Interviewer: What surface of the target does the binder cover?

Designer: A helix, several strands and neighbouring loops of a phosphoesterase from Nitrososphaerota, possibly one domain of the protein. The patch mixes hydrophobic side chains with charged ones. The structures are models, and every verdict on binding comes from computation, not measurement.

Interviewer: The target sequence is: MKIGIISDTHDDIENVQEAIQIFNKNKVDYVIHAGDYVFPGIIKEFKNLNAKLIGVLGNNDGEKDGILKSFIEIDGEFKGDLGEIEIDGIKFGIYHGTNSRIKEIICRSQKYDILICGHTHKKEPQNSGTIKNNKETVILNPGSAHRKSVSISRSFEDTGQIILINTENKTYEFAYLSK

The starting binder, a nanobody, is: DVQLVESGGGLVQAGGSLRLSCAASGFTFSSNVMYWGRQAPGKGREWVSGISSDGDLKAYASSVKGRFTISRDNAKNTLYLQMNNLKPEDTALYYCVKRGTPTVKGSRGPRAYDYWGQGTQVTVSS

Modelled complex:
Amino acid sequence: MKIGIISDTHDDIENVQEAIQIFNKNKVDYVIHAGDYVFPGIIKEFKNLNAKLIGVLGNNDGEKDGILKSFIEIDGEFKGDLGEIEIDGIKFGIYHGTNSRIKEIICRSQKYDILICGHTHKKEPQNSGTIKNNKETVILNPGSAHRKSVSISRSFEDTGQIILINTENKTYEFAYLSK
Amino acid sequence: DVQLVESGGGLVQAGGSLRLSCAASGFTFSSNVMYWGRQAPGKGREWVSGISSDGDLKAYASSVKGRFTISRDNAKNTLYLQMNNLKPEDTALYYCVKRGTPTVKGSRGPRAYDYWGQGTQVTVSS
């Protein structure tokens, strides 16, 4: 099966629409959103997603009832603060990562093969690779899907990222959203 | 096997109240978001309300917000819908719904994996 990973979309509608087109082109079976939609309206863009959207809350998700309502309206699967799902024999935990001690405890439990996170807006790991069969929980963080605004000392070139997972060959790859 | 058994429907005059129940089995109820849906005669299925697995978050269709209250008892594996100030347009077959997660490649698309009970009839007379 193929699984799309997206997180920290905030209000970047253009990047969300591009991510959906990449997911549909790759014929993913699921898309996991690790939180920080910020506005329920971003979730409605996923009505054009062919795959099932699965999501958890992030730390900036203040309109939580509205987020639940939006997930219902697109036939998505809302998991609250901590999601669990098994796909193709692989156990996924889904936690935004708001509390680093909680993230560490979940990871040390080794309950999951893969822990999907967001929050930091930083890729984890830094490069595409393979999921090793060593029983240790692997953390996958796509970074943010939204474009980061330029500050005085920062480049505008951070265009946002997603992950594509292939469960058949146990690979994950980063895909970059356009400028 | 997932089983969802609705009860509590009936005939009621407009302005009246009913409380629906859904007994759930065959899955871990306390780990699942649960929903009520309905189907009026000659119409498609529509969502009515949803509730998070711990019961803290609730959502309602605009047509029922303020009149209907969803709740759950995870110790009893039971979902509830309190319906107040019923209107003739609320007449429908009411369903308890669990979202499914596809485990088979090619089983894509919305609602293809949802589990629906047999439903309980609510009829509201004018």

Both are numbered sequentially, without antibody numbering. Each trial mutates the running best, initially this nanobody. What happens with Ser52 to Lys in CDR2, plus Arg99 to Val, Gly100 to Pro and Lys105 to Leu in CDR3?

Designer: Predicted binding is much weaker, with no reliable placement on the target. Arg99 originally forms a salt bridge with target Asp75 and a hydrogen bond to the backbone of target Ile72, which valine's side chain cannot do. Proline also restricts the backbone where Gly100 bonds to target Lys52. Any of the mutations could contribute.

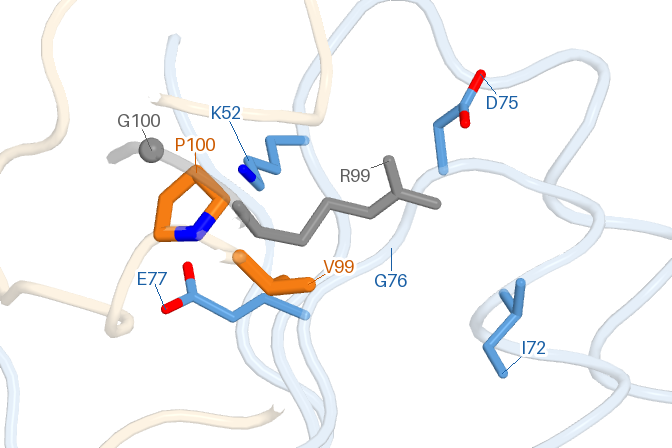
Arg99 to Val and Gly100 to Pro overlaid on the earlier pose near target Lys52, Ile72 and Asp75, with old side chains gray, new ones orange and target residues blue. Only one of the repeated predictions is pictured each time, with dashes for its possible hydrogen bonds; the discussion ignores those that don't recur across predictions.

Interviewer: What about Tyr35 to Phe in CDR1 with Ile51 to Val in CDR2?

Designer: The predicted effect is strongly negative. Tyr35 rests against target Ile72, and Ile51 grazes target Leu68. Losing just a hydroxyl and a methyl group leaves the pose uncertain, which these contacts don't explain.

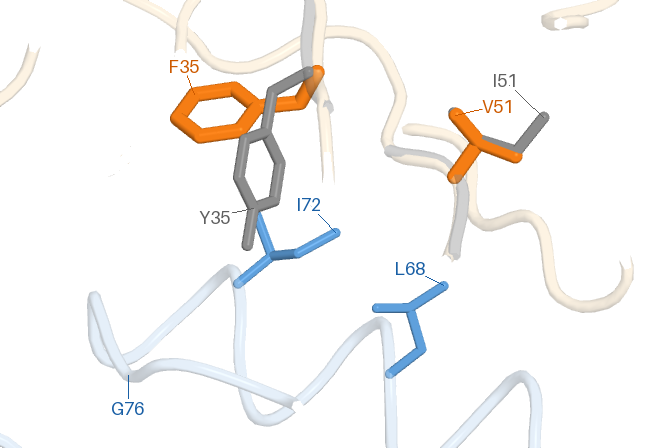
Tyr35 to Phe and Ile51 to Val overlaid on the earlier pose near target Leu68 and Ile72.

Interviewer: And Ser52 to Gly alone?

Designer: Predicted binding is weaker. Serine only brushes target Leu68, yet the variant has no dependable pose. Glycine's flexibility may loosen CDR2.

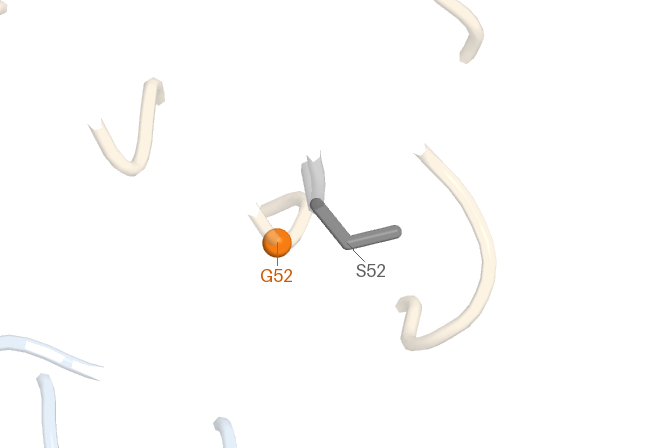
Ser52 to Gly, with no target residue close enough to draw.

Interviewer: How do Gly100 to Gln, Pro102 to Trp and Lys105 to Leu fare in CDR3?

Designer: Predicted binding is far weaker. Pro102 lies against target Tyr30 and hydrogen-bonds to it through the backbone. Tryptophan and glutamine may crowd this stretch, but the variant's placement is too uncertain to tell.

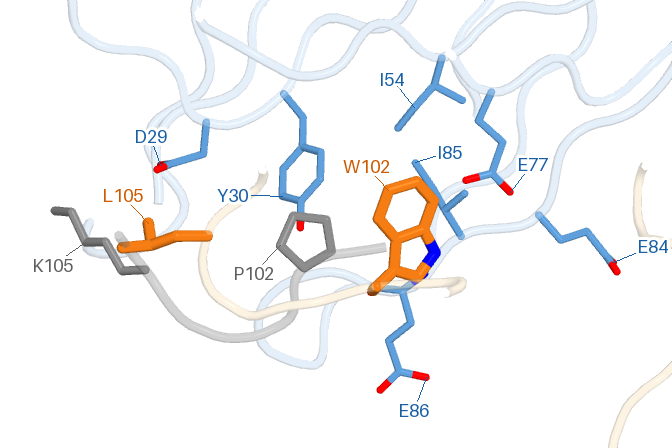
Pro102 to Trp and Lys105 to Leu near target Tyr30, Ile54 and Ile85.

Interviewer: What of Arg99 to Phe with Pro102 to Asn?

Designer: The predicted effect is sharply negative, and no clear pose emerges. Phenylalanine cannot pair with target Asp75, while asparagine brings a polar group to the hydrophobic contact with target Tyr30. Either could be costly.

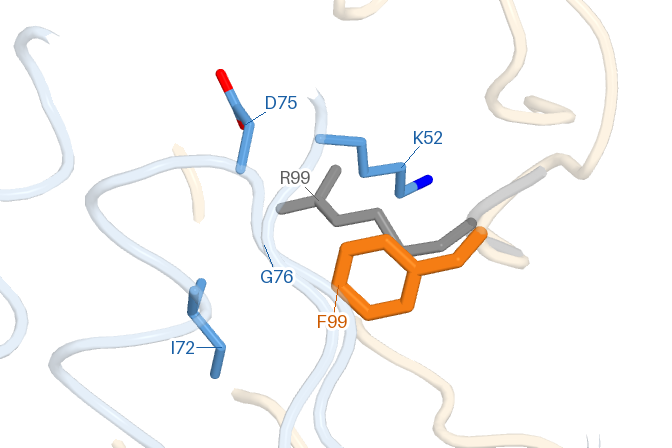
Arg99 to Phe overlaid on the earlier pose near target Lys52, Ile72 and Asp75.

Interviewer: And Pro102 to Ala with Ala112 to Asn, also in CDR3?

Designer: Predicted binding is stronger, and this becomes the running best. Ala102 retains only a light touch on target Tyr30, but Asn112 reaches target Lys52, where the old alanine has no steady contact. That contact or a freer loop may account for the gain.

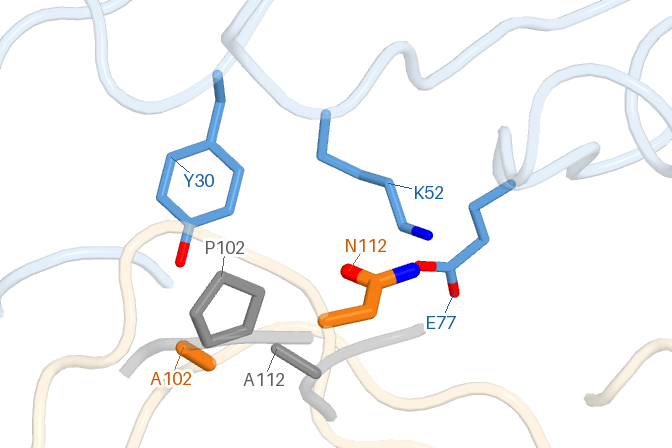
Pro102 to Ala and Ala112 to Asn near target Tyr30, Lys52 and Glu77.

Interviewer: What does Val33 to Asp in CDR1 do alongside Asn112 to Lys?

Designer: It makes predicted binding much weaker, leaving the pose unresolved. Val33 sits against target Phe78, where burying an acid would be expensive. Lysine at 112 would face the like charge of target Lys52. Both are plausible causes.

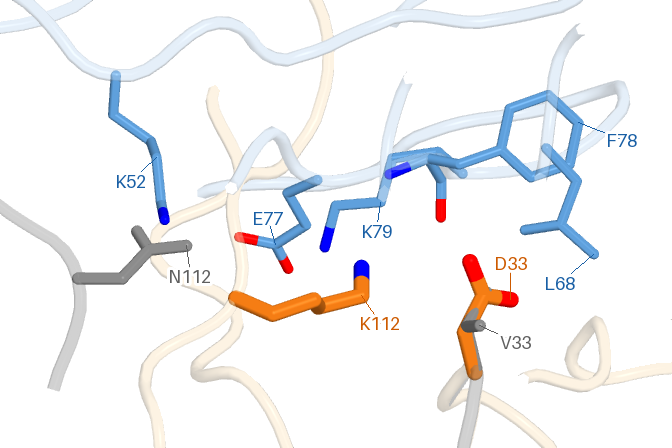
Asn112 to Lys and Val33 to Asp overlaid on the earlier pose near target Lys52 and Phe78.

Interviewer: How about Ile51 to Trp?

Designer: The predicted effect is heavily negative, without a trustworthy pose. Ile51 has only marginal contact with target Leu68. Since the earlier variant carrying valine also suffers, isoleucine may fit a space that shapes CDR2.

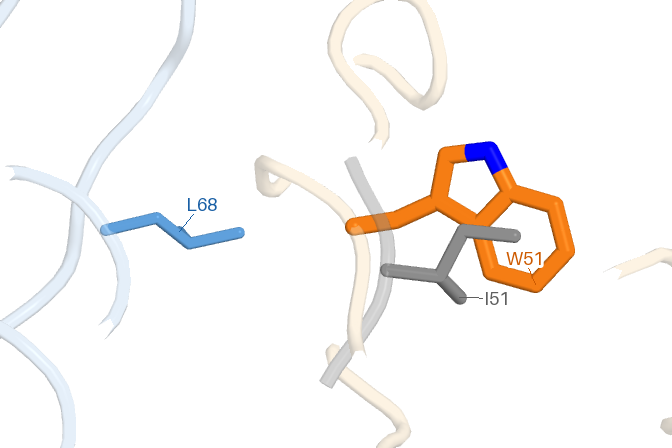
Ile51 to Trp near target Leu68.

Interviewer: What happens with Tyr35 to Trp, Gly50 to Glu in CDR2, and Arg99 to Tyr?

Designer: Predicted binding is far weaker, and the binder finds no settled position. Gly50 skims target Leu68 and Ile72, so glutamate would put a charge by hydrophobic side chains. Tryptophan adds bulk nearby, and tyrosine gives up the salt bridge to target Asp75. Their effects cannot be separated.

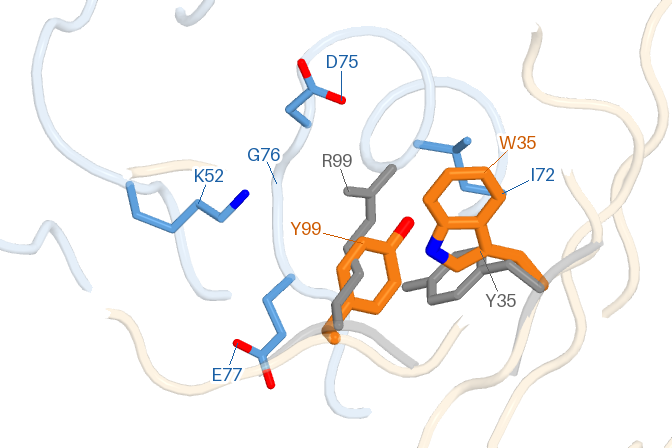
Arg99 to Tyr and Tyr35 to Trp overlaid on the earlier pose near target Ile72 and Asp75.

Interviewer: And Leu57 to Met in the binder's CDR2?

Designer: The predicted effect is positive, giving a new running best. Methionine keeps leucine's contacts with target Lys64 and Phe78 and adds target Leu68. Its flexible, unbranched chain probably fits this hydrophobic patch better. Elsewhere, Arg99 gains a hydrogen bond to the backbone of target Gly76, though binder Asp54 approaches the like-charged target Asp81.

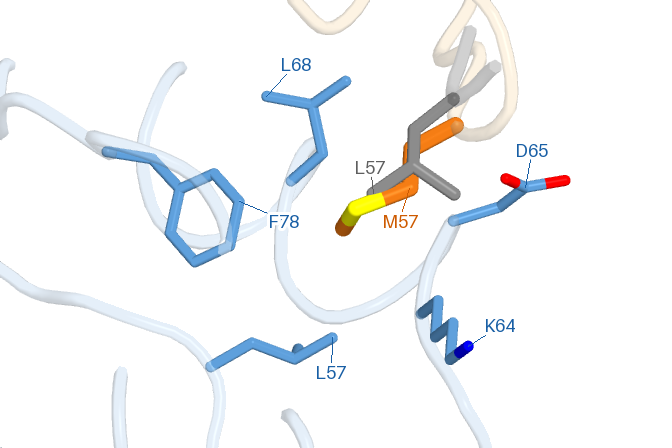
Leu57 to Met near target Lys64, Leu68 and Phe78.

Interviewer: What about Gly100 to Tyr?

Designer: Predicted binding is weaker. Glycine now lightly touches target Lys52 and Glu77, and tyrosine keeps only the faint contact with Glu77. The ring gains no packing, and the loop may depend on glycine's backbone freedom here.

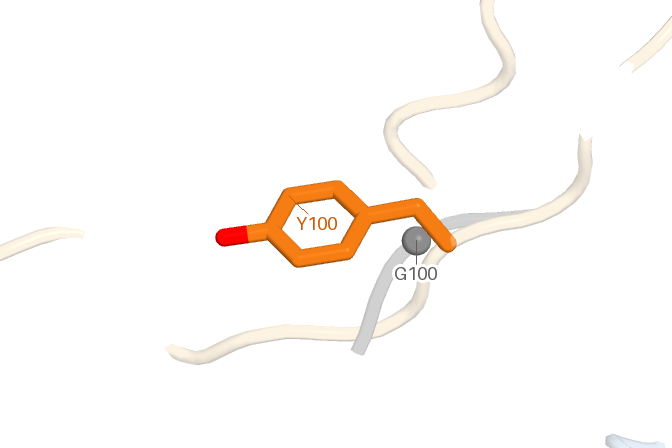
Gly100 to Tyr, with no target residue close enough to draw.

Interviewer: How do Arg99 to Glu, Gly100 to Lys and Thr103 to Ile work together in CDR3?

Designer: The predicted effect is strongly negative, with the placement in doubt. Glutamate would repel target Asp75, and lysine would sit near target Lys52. Thr103 merely grazes target Glu86, so the charges are likelier causes, though none is isolated.

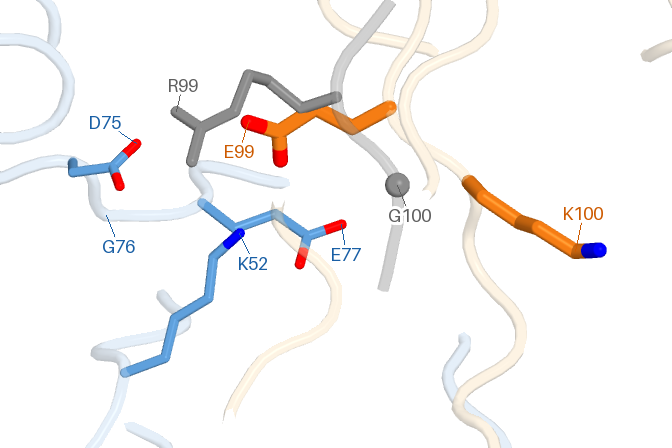
Arg99 to Glu and Gly100 to Lys near target Lys52, Asp75 and Glu77.

Interviewer: And Arg99 to Lys with Lys105 to Ser?

Designer: Here predicted binding is stronger, and both mutations join the running best. Lys99 preserves the salt bridge with target Asp75. It loses the bond to target Gly76, but also sheds arginine's close approach to the positive target Lys52. Ser105 brushes target Asp88, whereas the old lysine has no steady contact. Reduced repulsion may help, but the credit belongs to the pair.

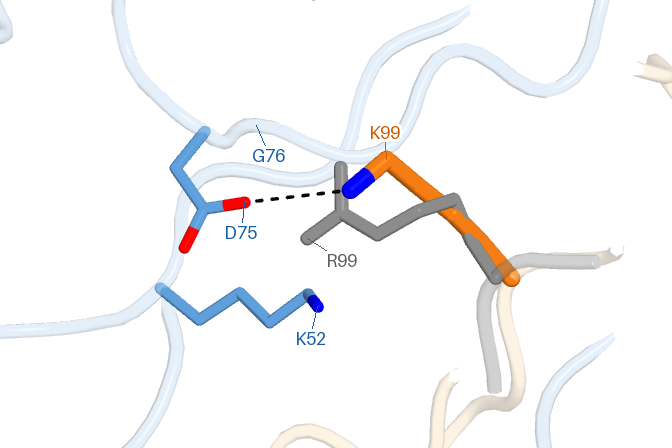
Arg99 to Lys near target Lys52, Asp75 and Gly76.

Interviewer: What does Ala59 to Leu do in CDR2?

Designer: Predicted binding becomes much weaker, with no convincing pose. Alanine's methyl group nestles against Leu68 and Lys69 on the target helix. There is probably no room for leucine, however suitable its hydrophobic character seems.

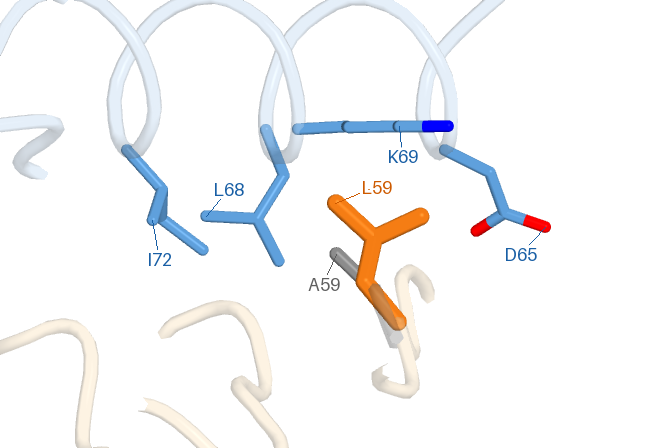
Ala59 to Leu near target Asp65, Leu68, Lys69 and Ile72.

Interviewer: And Gly109 to Ile in CDR3?

Designer: The predicted effect is negative. The slight contact with target Met1 disappears, isoleucine finds no lasting partner, and the binder sits differently. A bulky, branched side chain may redirect the loop.

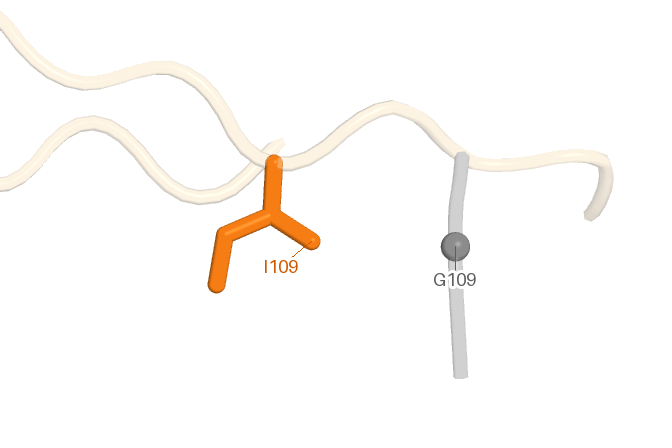
Gly109 to Ile, with the old binder overlaid on the new pose and no target residue close enough to draw.

Interviewer: What about Val33 to Phe, Asp54 to Ala in CDR2, and Ala102 to Ile?

Designer: Predicted binding is stronger, so all are carried forward. Phe33 extends valine's contact with target Phe78 to Leu68, Lys79 and Gly80. Ala54 removes the charge near target Asp81. Ile102 lies against target Tyr30, Lys52, Ile54 and Ile85, where alanine makes only light contacts. Both Ile102 and binder Val104 now form backbone hydrogen bonds with the backbone of target Glu86, as neighbouring strands do.

In exchange, binder Met57 loses contact with target Leu57 and Leu68, and binder Thr101 loses a hydrogen bond to target Glu77. Broader hydrophobic packing and strand pairing probably outweigh those losses, though no mutation is isolated.

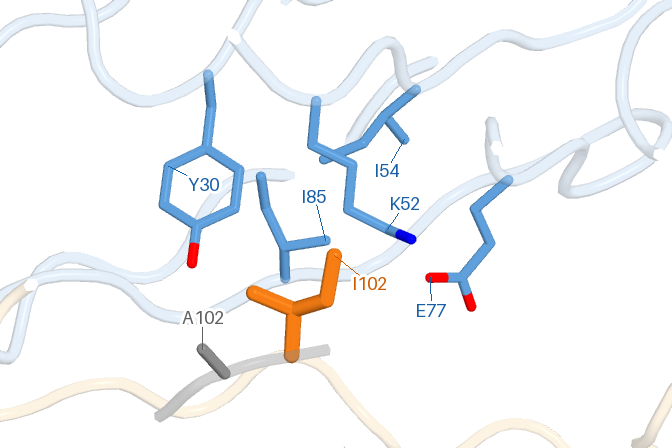
Ala102 to Ile near target Tyr30, Lys52, Ile54 and Ile85.

Interviewer: How do Ala59 to Gln, Gly100 to Asn, Ser105 to Thr and Ser107 to Thr fare?

Designer: The predicted effect is severely negative, and the pose is unreliable. The CDR3 serines only skim target Asp88 and Met1. Glutamine may crowd the target helix, as leucine seems to at 59, and replacing Gly100 could add to the loss.

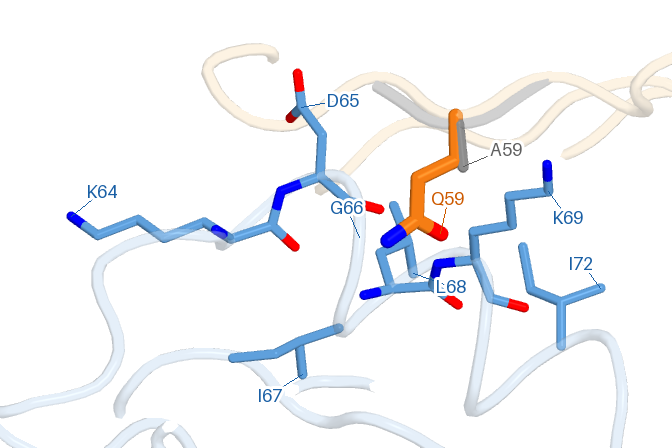
Ala59 to Gln overlaid on the earlier pose near target Asp65, Leu68 and Lys69.

Interviewer: And Ser53 to Pro in CDR2, with Thr101 to Asp, Thr103 to Ile and Gly109 to Pro in CDR3?

Designer: The predicted effect is positive, making this the running best. Positions 53, 101 and 109 have no steady target contact before or after. Ile103 leans on target Glu86 as threonine does, and binder Val104 gains contact with target Tyr30. The contacts explain little, but the prolines may hold the loops in a useful shape. Evidently 109 need not be glycine.

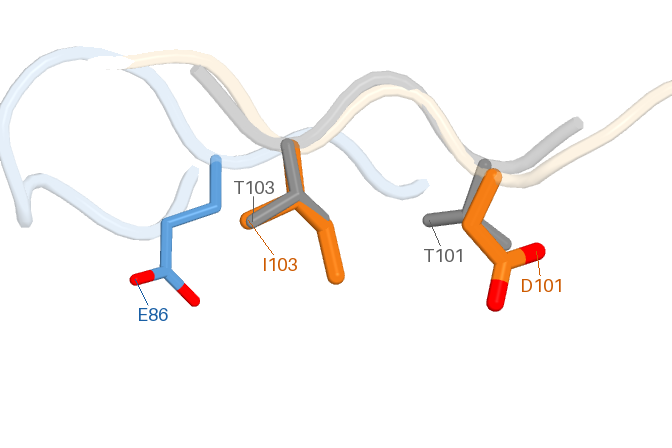
Thr103 to Ile and Thr101 to Asp near target Glu86.

Interviewer: Which design comes out best overall?

Designer: That last one, with a confidently modelled interface and much stronger predicted binding than the start. Its sequence is: DVQLVESGGGLVQAGGSLRLSCAASGFTFSSNFMYWGRQAPGKGREWVSGISPAGDMKAYASSVKGRFTISRDNAKNTLYLQMNNLKPEDTALYYCVKKGDIIVSGSRPPRNYDYWGQGTQVTVSS

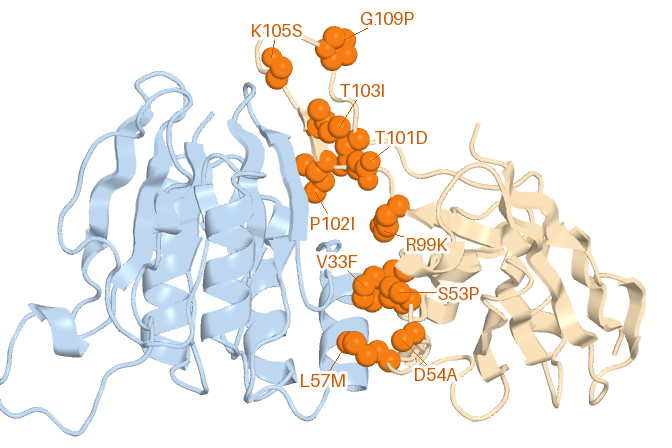
The final complex, with the target pale blue, the binder pale orange and side chains that differ from the start as orange spheres.

Interviewer: What does this target want from a binder?

Designer: The predictions favor hydrophobic coverage of two patches. Around the target helix and Phe78, that means an aromatic Phe33, a flexible Met57 and a small Ala59. Binder Tyr35 and framework Trp47 cover target Ile72, while the backbone of binder Lys58 bonds to target Asp65 and binder Ser62 to target Lys69.

On the strands, they favor hydrophobic CDR3 side chains, with Ile102 against target Tyr30, Ile54 and Ile85, and Val104 against target Met1, Tyr30 and Ile87. Backbone hydrogen bonds to target Glu86 and Asp88 secure that stretch. Every improved design also keeps a positive charge at binder position 99, although its salt bridge is not among the final contacts.

They disfavor enlarging binder Ala59 or replacing Ile51, Ser52 or Gly100 with the residues tried. With less certainty, because those mutations come in groups, they also argue against acids beside the hydrophobic patch and like charges facing target Lys52, Asp75 or Asp81.